The target is the head-to-tail adaptor from Dclasvirinae.

Target sequence: MASEADVQLFKTHLSGVDGIWEDSKISDTIDALGSVSKAVRAYWSEVVNTTYLLTDVSESGSSRNATIIYRNAMEQLQRWDGIIKEEDAKQEAETVGTVRFNRISRNFSS

Starting nanobody binder, numbered sequentially along the chain: QVQLQESGGGLVQAGGSLRLSCAASGNISSINIMGWYRQAPGKEREFVAAINLSRLKIYADSVKGRFTISRDNAKNTVYLQMNSLKPEDTAVYYCASTKYNYWGQGTQVTVSS

In silico complex, binder last:
């Protein structure tokens, strides 16, 4: 379950961004995806999708503002993809080590 | 088919406030994103603000910090609270749904100096 600290960490990563998700959506997304970083990426994915639709139907003047927001969101997705790759690699190394150690310990104690 | 109906426009002096409403009706189950656009005479229509079902909010830089978009999902209504209004905010304000390009008829906002 997402902790209050996890929700606050999400908000810290989005400091200065207007219109972020409500706490319940933040918590549910962290629970569904298994990490704060994946939830932050999901937020930027939603911004990309939302602003893409705005640029698709906007007239040329209004599409400039939406295009800037879209481009920033795409840059954030790329940044968070990198962060998640590093976190996943670290967690996989820790998990593999933990499973191997726990299997050895369980056999030894039983 | 979706009908969008704006209300709340009017004349206000600079520094004043107005609140626009946009009610959606019809086959609204397909609407995710609702937003506000504006068009001043002789200018192209421009994006103002948008909100999705999760209440993710997107603002044009020119209105950020002055305008607030919100929605009541039970009423299928989106609101635009406009504060610290300037003469350059004078325009017809249109409510829109982006998925199917549904537009309201517009409501006039006039900000006098």
């Amino acid at each position: 379950m997402a902790s209050e600290a996890d929700v606050q960490l999400f908000k810290t990563h989005l400091s200065g961004v207007d219109g972020i998700w409500e706490d319940s959506k933040i918590s549910d997304t962290i629970d569904a995806l298994g990490s704060v970083s994946k939830a932050v990426r999901a937020y930027w994915s939603e911004v990309v999708n939302t602003t893409y639709l705005l640029t698709d139907v906007s007239e040329s003047g209004s599409s400039r503002n939406a295009t800037i927001i879209y481009r920033n969101a795409m840059e954030q997705l790329q940044r968070w993809d990198g962060i998640i790759k590093e976190e996943d690699a670290k967690q996989e190394a820790e998990t593999v080590g933990t499973v191997r150690f726990n299997r050895i310990s369980r056999n030894f104690s039983s | 088919q979706v009908q969008l109906q704006e209300s709340g426009g009017g004349l206000v002096q600079a520094g004043g406030s107005l609140r626009l409403s946009c009610a959606a009706s019809g086959n609204i189950s397909s609407i995710n994103i609702m937003g506000w656009y504006r068009q001043a005479p002789g200018k192209e229509r421009e994006f103002v603000a948008a909100i999705n079902l999760s209440r993710l909010k997107i603002y044009a830089d020119s209105v950020k910090g002055r305008f607030t978009i919100s929605r009541d999902n039970a009423k299928n209504t989106v609101y635009l609270q406009m504060n610290s209004l300037k003469p350059e905010d004078t325009a017809v304000y249109y409510c829109a749904s982006t998925k199917y390009n549904y537009w309201g008829q517009g409501t006039q906002v006039t900000v006098s100096s």

Nothing here has been tested experimentally, so all structures and effects on binding are model predictions.

## Candidate 1

The mutations are N32Y, L56V and T98V. Asn32 in CDR1 has no steady contact, Leu56 in CDR2 packs against target Tyr43, Glu46 and Val47, and Thr98 in CDR3 against target Leu53, Leu54 and Val57. Predicted affinity increases, and this candidate becomes the incumbent. Tyr32 grazes target Asn49, Val56 keeps the leucine's partners, and Val98 meets target Leu54 and Val57. Removing a hydroxyl from that nonpolar patch may help, though no mutation is tested alone.

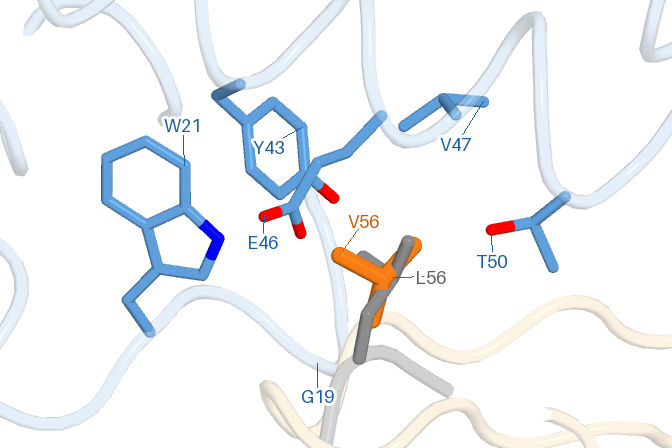
L56V beside target Tyr43, Glu46 and Val47, with the old side chain gray, the new one orange and target residues blue. The close-ups each come from a single predicted structure, whose polar contacts are dashed; the discussion ignores those that don't recur across predictions.

## Candidate 2

R55E and I58T alter CDR2, where Arg55 forms a salt bridge with target Glu22 and Ile58 rests on target Thr51, Leu54 and Ile69. The candidate scores far below the incumbent. No reliable pose emerges, but Glu55 could repel the target's glutamate, and threonine offers less hydrophobic surface than isoleucine.

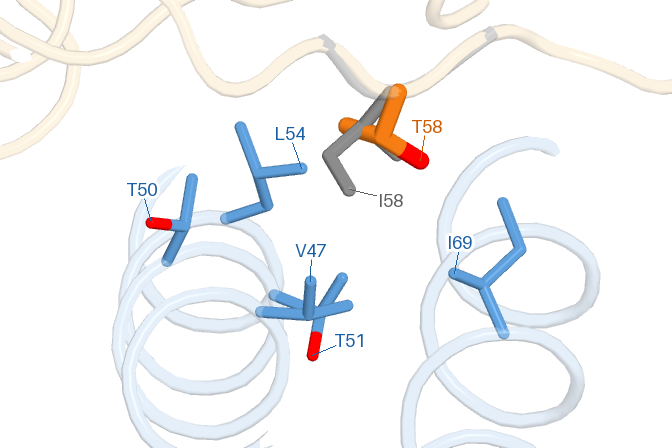
I58T overlaid on the earlier design's pose, near target Thr51, Leu54 and Ile69.

## Candidate 3

R55G removes the side chain paired with target Glu22, while V56F places a ring where valine meets target Tyr43, Glu46 and Val47. Computed binding goes down. The binding mode is uncertain; glycine may loosen CDR2, or phenylalanine may be too bulky for its site.

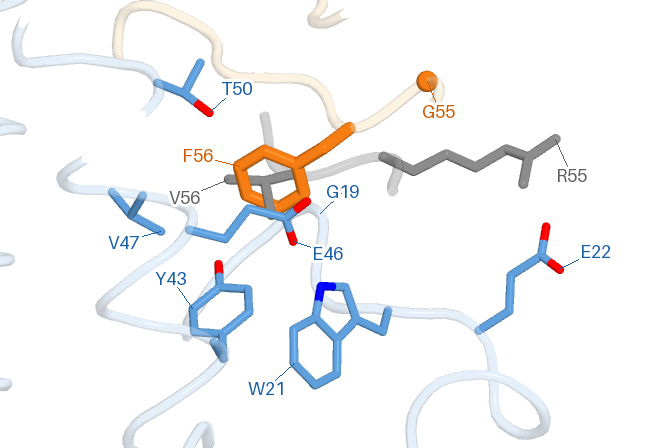
V56F and R55G with target Glu22, Tyr43, Glu46 and Val47.

## Candidate 4

K57T replaces a CDR2 lysine lying against target Gly19, and V98D a valine touching target Leu54 and Val57. This pair ranks much lower than the incumbent. The model cannot place it confidently. Burying a carboxylate against aliphatic side chains would be costly, although Thr57 may also contribute.

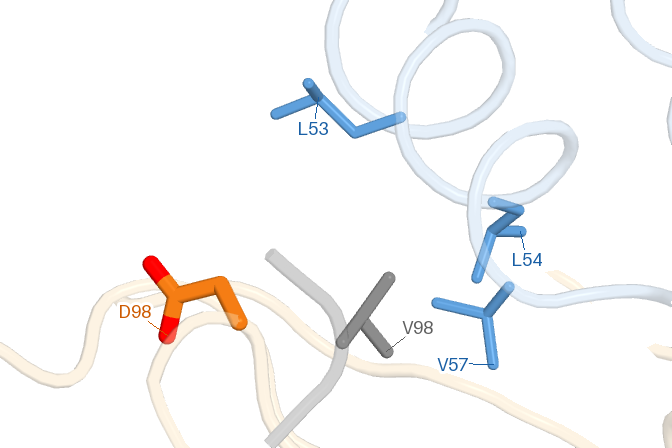
V98D superimposed on the earlier design's pose, facing target Leu53, Leu54 and Val57.

## Candidate 5

V56S, K57L and I58F change consecutive CDR2 residues. Val56 contacts target Tyr43, Glu46 and Val47, Lys57 contacts target Gly19, and Ile58 contacts target Thr51, Leu54 and Ile69. Predicted affinity decreases sharply. With no dependable pose, one can only infer that serine gives up nonpolar packing or that phenylalanine fits poorly between the target's helical residues.

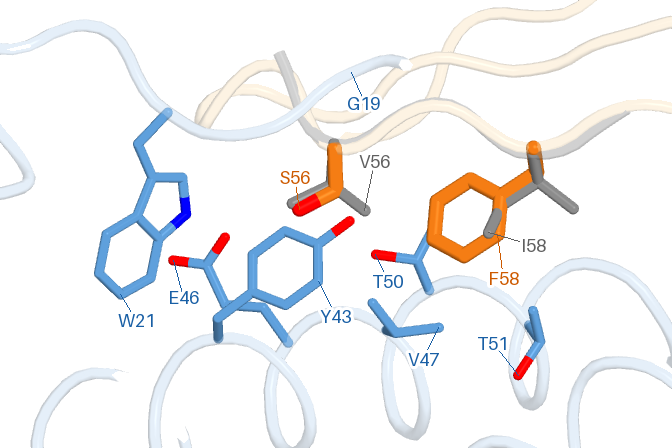
I58F and V56S laid onto the earlier design's pose, near target Tyr43, Val47, Thr50 and Thr51.

## Candidate 6

I33L shifts the branch point of a CDR1 side chain resting on target Thr50 and Leu53. V56A trims the valine beside target Tyr43, Glu46 and Val47. Computed binding goes down steeply. The placement is unresolved, but alanine could leave a cavity, and leucine may be the wrong shape at position 33.

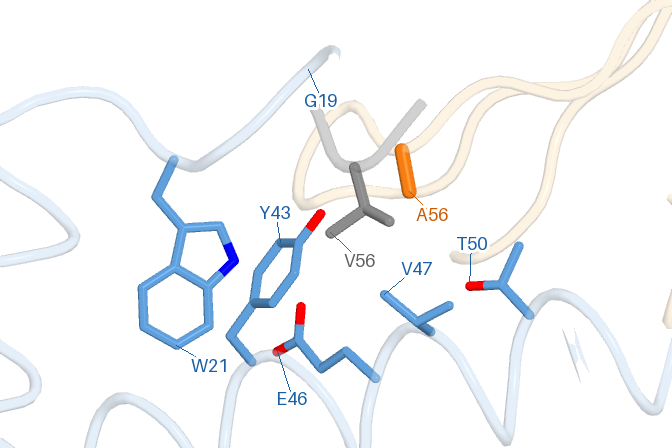
V56A with target Tyr43, Glu46 and Val47.

## Candidate 7

Y32N restores the starting residue where tyrosine brushes target Asn49. N52H replaces a CDR2 asparagine that hydrogen-bonds to target Glu46 and Thr50. The result scores well below the incumbent and has no trustworthy pose. The starting design docks with Asn32, so suspicion falls more on His52, whose ring may not reproduce the amide's bonding geometry.

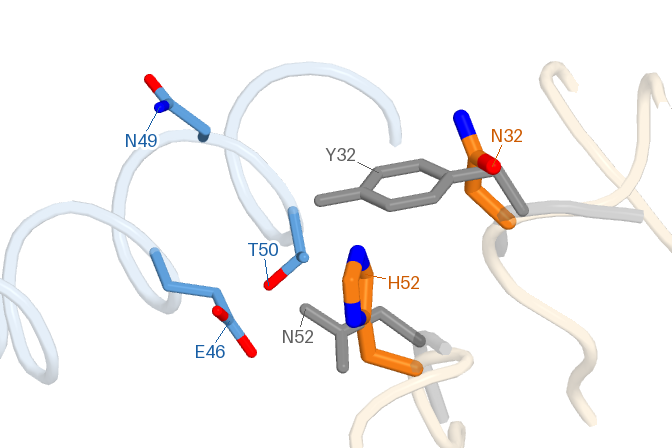
N52H and Y32N near target Glu46, Asn49 and Thr50.

## Candidate 8

This candidate combines Y32V, S54N and V56M. Tyr32 lightly touches target Asn49, Ser54 in CDR2 contacts target Lys25 and hydrogen-bonds to target Glu46, and Val56 sits against target Tyr43, Glu46 and Val47. It ranks lower. Its contacts cannot be assigned with confidence, though the longer side chains at 54 and 56 might crowd the area around target Glu46.

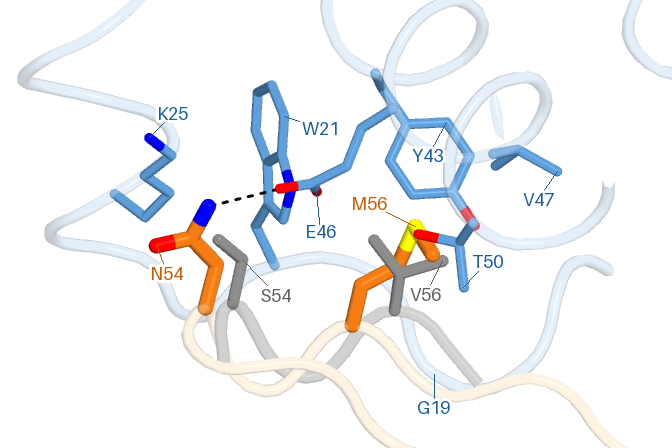
V56M and S54N with target Lys25, Tyr43, Glu46 and Val47.

## Candidate 9

I33V shortens the residue on target Thr50 and Leu53, and K99Q neutralizes a CDR3 lysine with no persistent contact. Predicted affinity increases substantially, making this the new incumbent. Val33 retains target Thr50, and Gln99 skims target Leu53. The binder's Tyr32 now hydrogen-bonds to target Glu46 and packs against target Asn49 and Leu53. The smaller neighbor may let that ring settle, but the glutamine could share the credit.

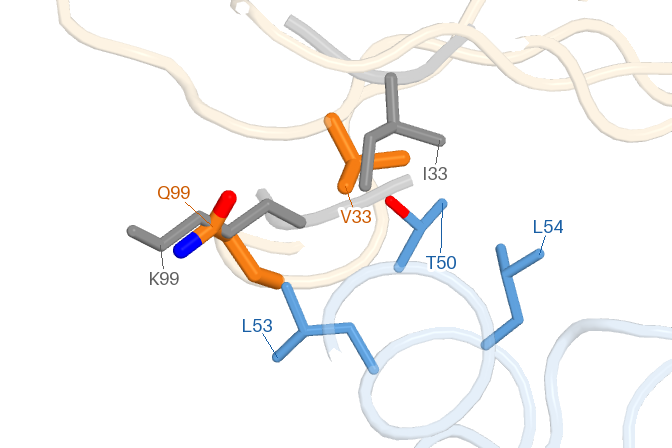
I33V and K99Q beside target Thr50, Leu53 and Leu54.

## Candidate 10

V56A and Y59A truncate two CDR2 residues. Val56 now touches target Trp21 as well as Tyr43, Glu46 and Val47, while Tyr59 makes only glancing contact with target Asp18, Gly19 and Ile69. The candidate ranks far lower. No convincing complex is predicted. As in candidate 6, alanine may underfill the site at 56, and losing the ring at 59 could weaken the loop's own support.

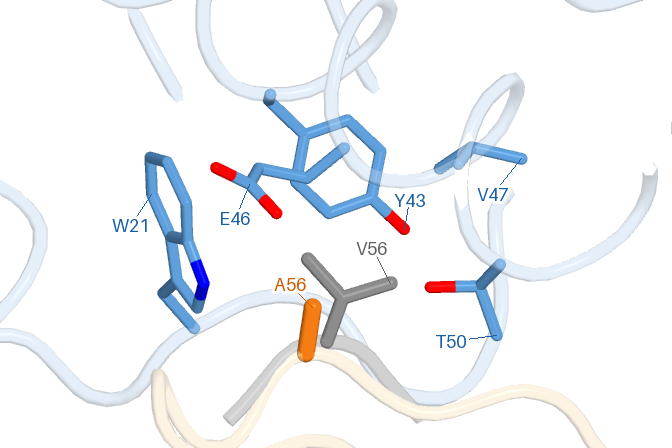
V56A overlaid on the earlier design's pose, among target Trp21, Tyr43, Glu46 and Val47.

## Candidate 11

V56I enlarges the side chain against target Trp21, Tyr43, Glu46 and Val47, and K57R exchanges the basic residue over target Gly19. Despite the similar chemistry, computed binding goes down. Ile56 keeps the same partners and Arg57 makes a backbone hydrogen bond with target Gly19. However, binder Ser54 loses its backbone bond to target Trp21, and framework Phe47 leaves target Ser62. The added bulk may shift the binder, an effect that new contacts elsewhere apparently do not offset.

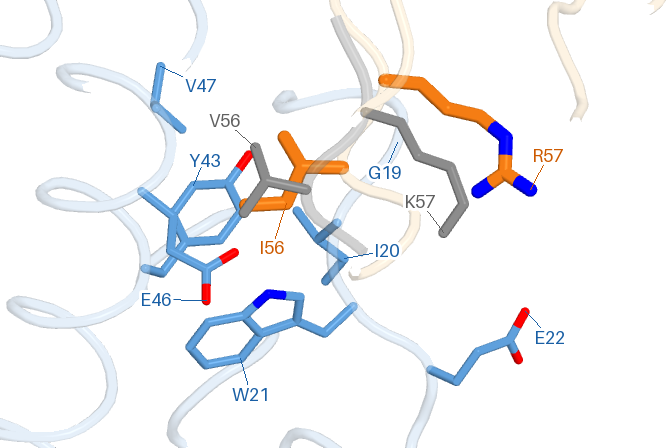
V56I and K57R near target Gly19, Trp21, Tyr43 and Val47.

## Candidate 12

Y32N, K57T and V98N affect all three CDRs. Tyr32 bonds to target Glu46 and packs on target Asn49 and Leu53, Lys57 lies on target Gly19, and Val98 covers target Leu54 and Val57. Predicted affinity decreases markedly, and the pose is uncertain. Asn32 probably cannot span the tyrosine's contacts, while Asn98, like aspartate earlier, presents a polar group to a hydrophobic patch.

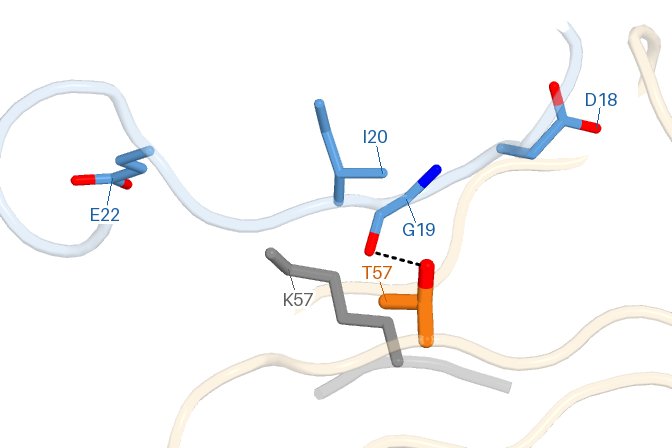
K57T beside target Asp18, Gly19, Ile20 and Glu22.

## Candidate 13

R55L replaces the arginine that pairs with target Glu22 and leans on target Lys25. Y59F removes the hydroxyl from a ring grazing target Asp18, Gly19 and Ile69. The candidate scores above the incumbent and takes its place. Leu55 just reaches target Trp21, and Phe59 packs against target Asp18. The salt bridge therefore appears dispensable, as exposed ion pairs often are. Closer seating of the ring may explain the gain, though the two mutations are not separated.

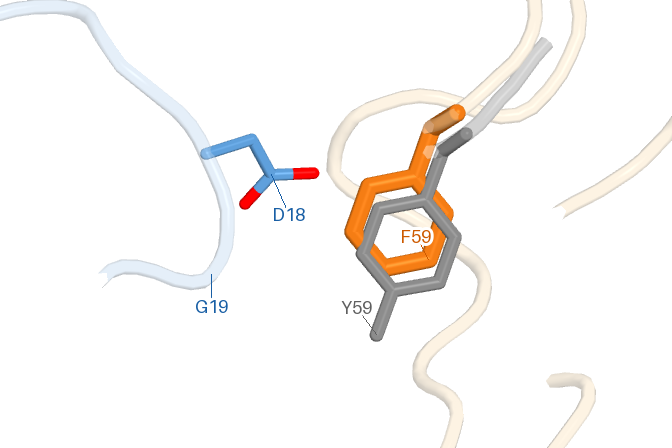
Y59F next to target Asp18 and Gly19.

## Candidate 14

The mutations are A50P, N52S and I58L, all in CDR2. Ala50 touches target Leu54, Asn52 bonds to target Glu46 and Thr50, and Ile58 packs against target Val47, Thr50, Thr51, Leu54 and Ile69. Computed binding goes down by a wide margin. The model finds no firm placement. Proline may distort the strand, serine may be too short for both hydrogen bonds, and leucine changes the packing shape.

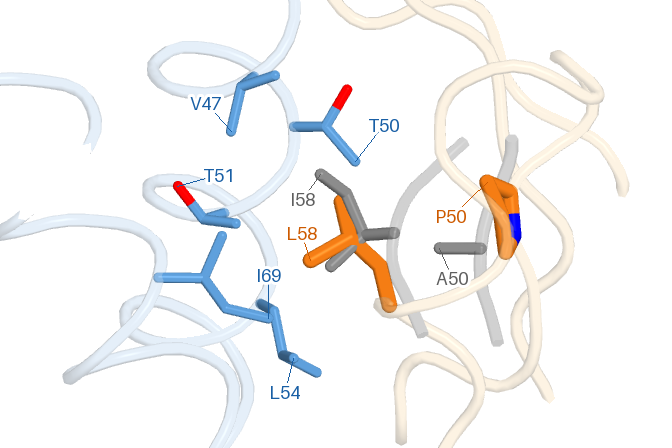
I58L and A50P with target Val47, Thr50, Thr51, Leu54 and Ile69.

## Candidate 15

V56W introduces an indole where valine meets target Trp21, Tyr43, Glu46 and Val47. I58L alters the residue spanning target Val47, Thr50, Thr51, Leu54 and Ile69. This combination ranks much lower. Trp56 hydrogen-bonds to target Tyr43 and the Gly19 backbone, but Leu58 touches only target Ala66 and Ile69, and binder Tyr32 and Asn52 both lose their bonds to target Glu46. The new hydrogen bonds seem to be a poor trade for the central contacts.

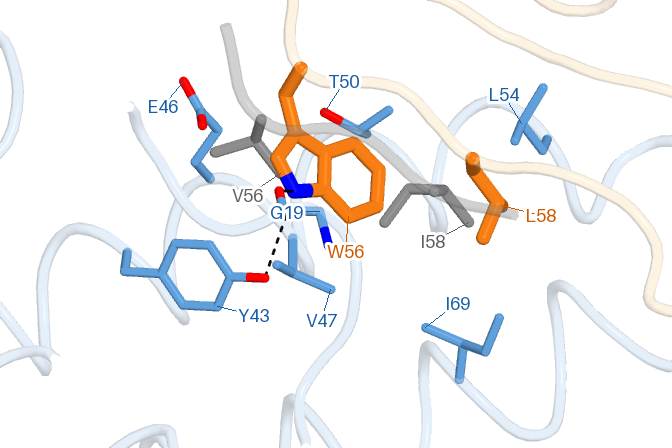
V56W and I58L among target Gly19, Tyr43, Glu46, Val47 and Ile69.

## Candidate 16

Y32N removes the ring contacting target Glu46, Asn49 and Leu53, and K57H replaces a lysine that touches target Gly19 and bonds to its backbone. The candidate scores far below the incumbent. His57 preserves both interactions, whereas Asn32 only brushes target Leu53, and binder Ile58 slips off target Leu54. Loss of the tyrosine is the likelier cause, although histidine is not ruled out.

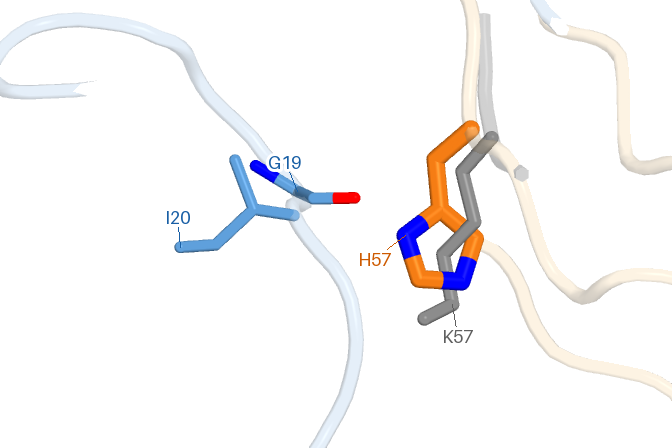
K57H beside target Gly19 and Ile20.

## Candidate 17

A50M lengthens the small residue facing target Leu54, and F59Y returns a hydroxyl to the ring on target Asp18. Predicted affinity decreases greatly. Met50 reaches target Thr50 and Leu54, and Tyr59 reverts to marginal contacts. Binder Ile58 loses target Leu54, and binder Tyr32 loses target Leu53. Since earlier incumbents tolerate Tyr59, methionine plausibly does much of the damage by displacing its neighbors.

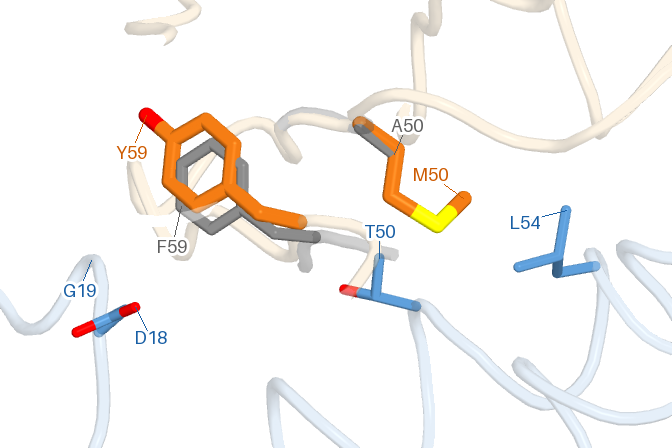
F59Y and A50M with target Asp18, Gly19, Thr50 and Leu54.

## Candidate 18

Y32T shortens the residue engaging target Glu46, Asn49 and Leu53. S54Y enlarges a serine that hydrogen-bonds to target Glu46 and, through a backbone bond, to target Trp21. Computed binding goes down heavily, with no credible pose. Threonine probably falls short of the glutamate, and a tyrosine may not fit the space serine occupies.

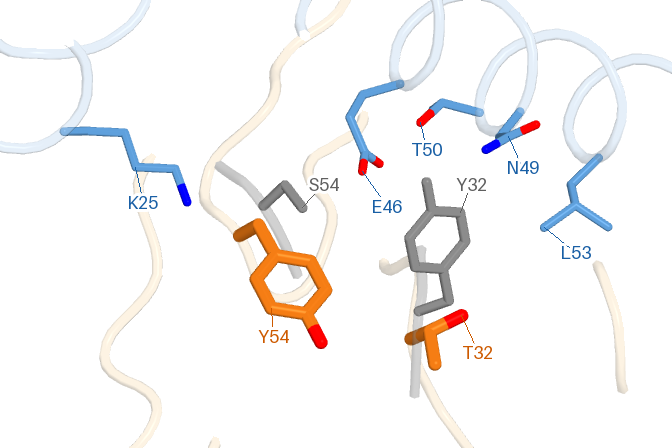
S54Y and Y32T superimposed on the earlier design's pose, near target Lys25, Glu46, Asn49 and Leu53.

## Final design and target preferences

Candidate 13 is the best design overall. It carries N32Y, I33V, R55L, L56V, Y59F, T98V and K99Q, ranks far higher than the starting nanobody, and has a confidently predicted interface.

Final sequence: QVQLQESGGGLVQAGGSLRLSCAASGNISSIYVMGWYRQAPGKEREFVAAINLSLVKIFADSVKGRFTISRDNAKNTVYLQMNSLKPEDTAVYYCASVQYNYWGQGTQVTVSS

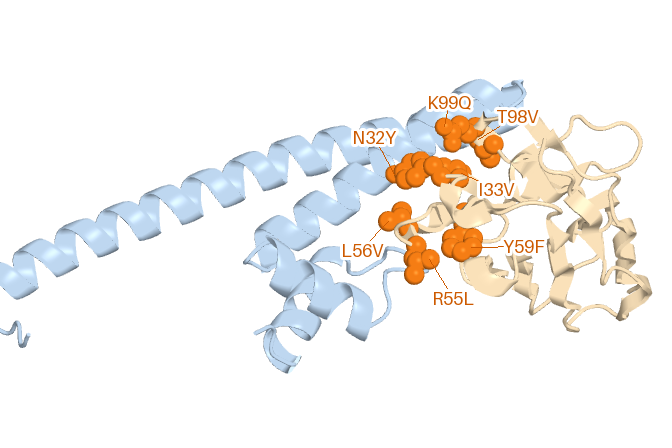
The whole final complex, with the target pale blue, the binder pale orange and side chains that differ from the start as orange spheres.

The predictions favor close, compact packing on the target's helical surface from Tyr43 to Val57, with CDR2 also reaching its Asp18 to Trp21 loop. Target Glu46 is the polar center, served by the binder's long aromatic Tyr32 and its small hydrogen-bonding Asn52 and Ser54.

Around that center, the preferred binder side chains are modest and nonpolar: valine at 33 against target Thr50, valine at 56 against target Trp21, Tyr43 and Val47, and isoleucine at 58 across target Thr51, Leu54 and Ile69. Target Leu54 is also covered by binder Phe47, Ala50 and Val98. At the edge, the best design keeps Lys57 on target Gly19 and places Phe59 on target Asp18, with no need for a salt bridge from position 55.

The predictions disfavor shortening binder Tyr32, replacing Asn52, enlarging Ala50 or Ser54, moving away from valine at 56 or isoleucine at 58, and placing aspartate or asparagine at 98 or glutamate at 55. Because every candidate combines mutations, these preferences for individual positions remain inferences.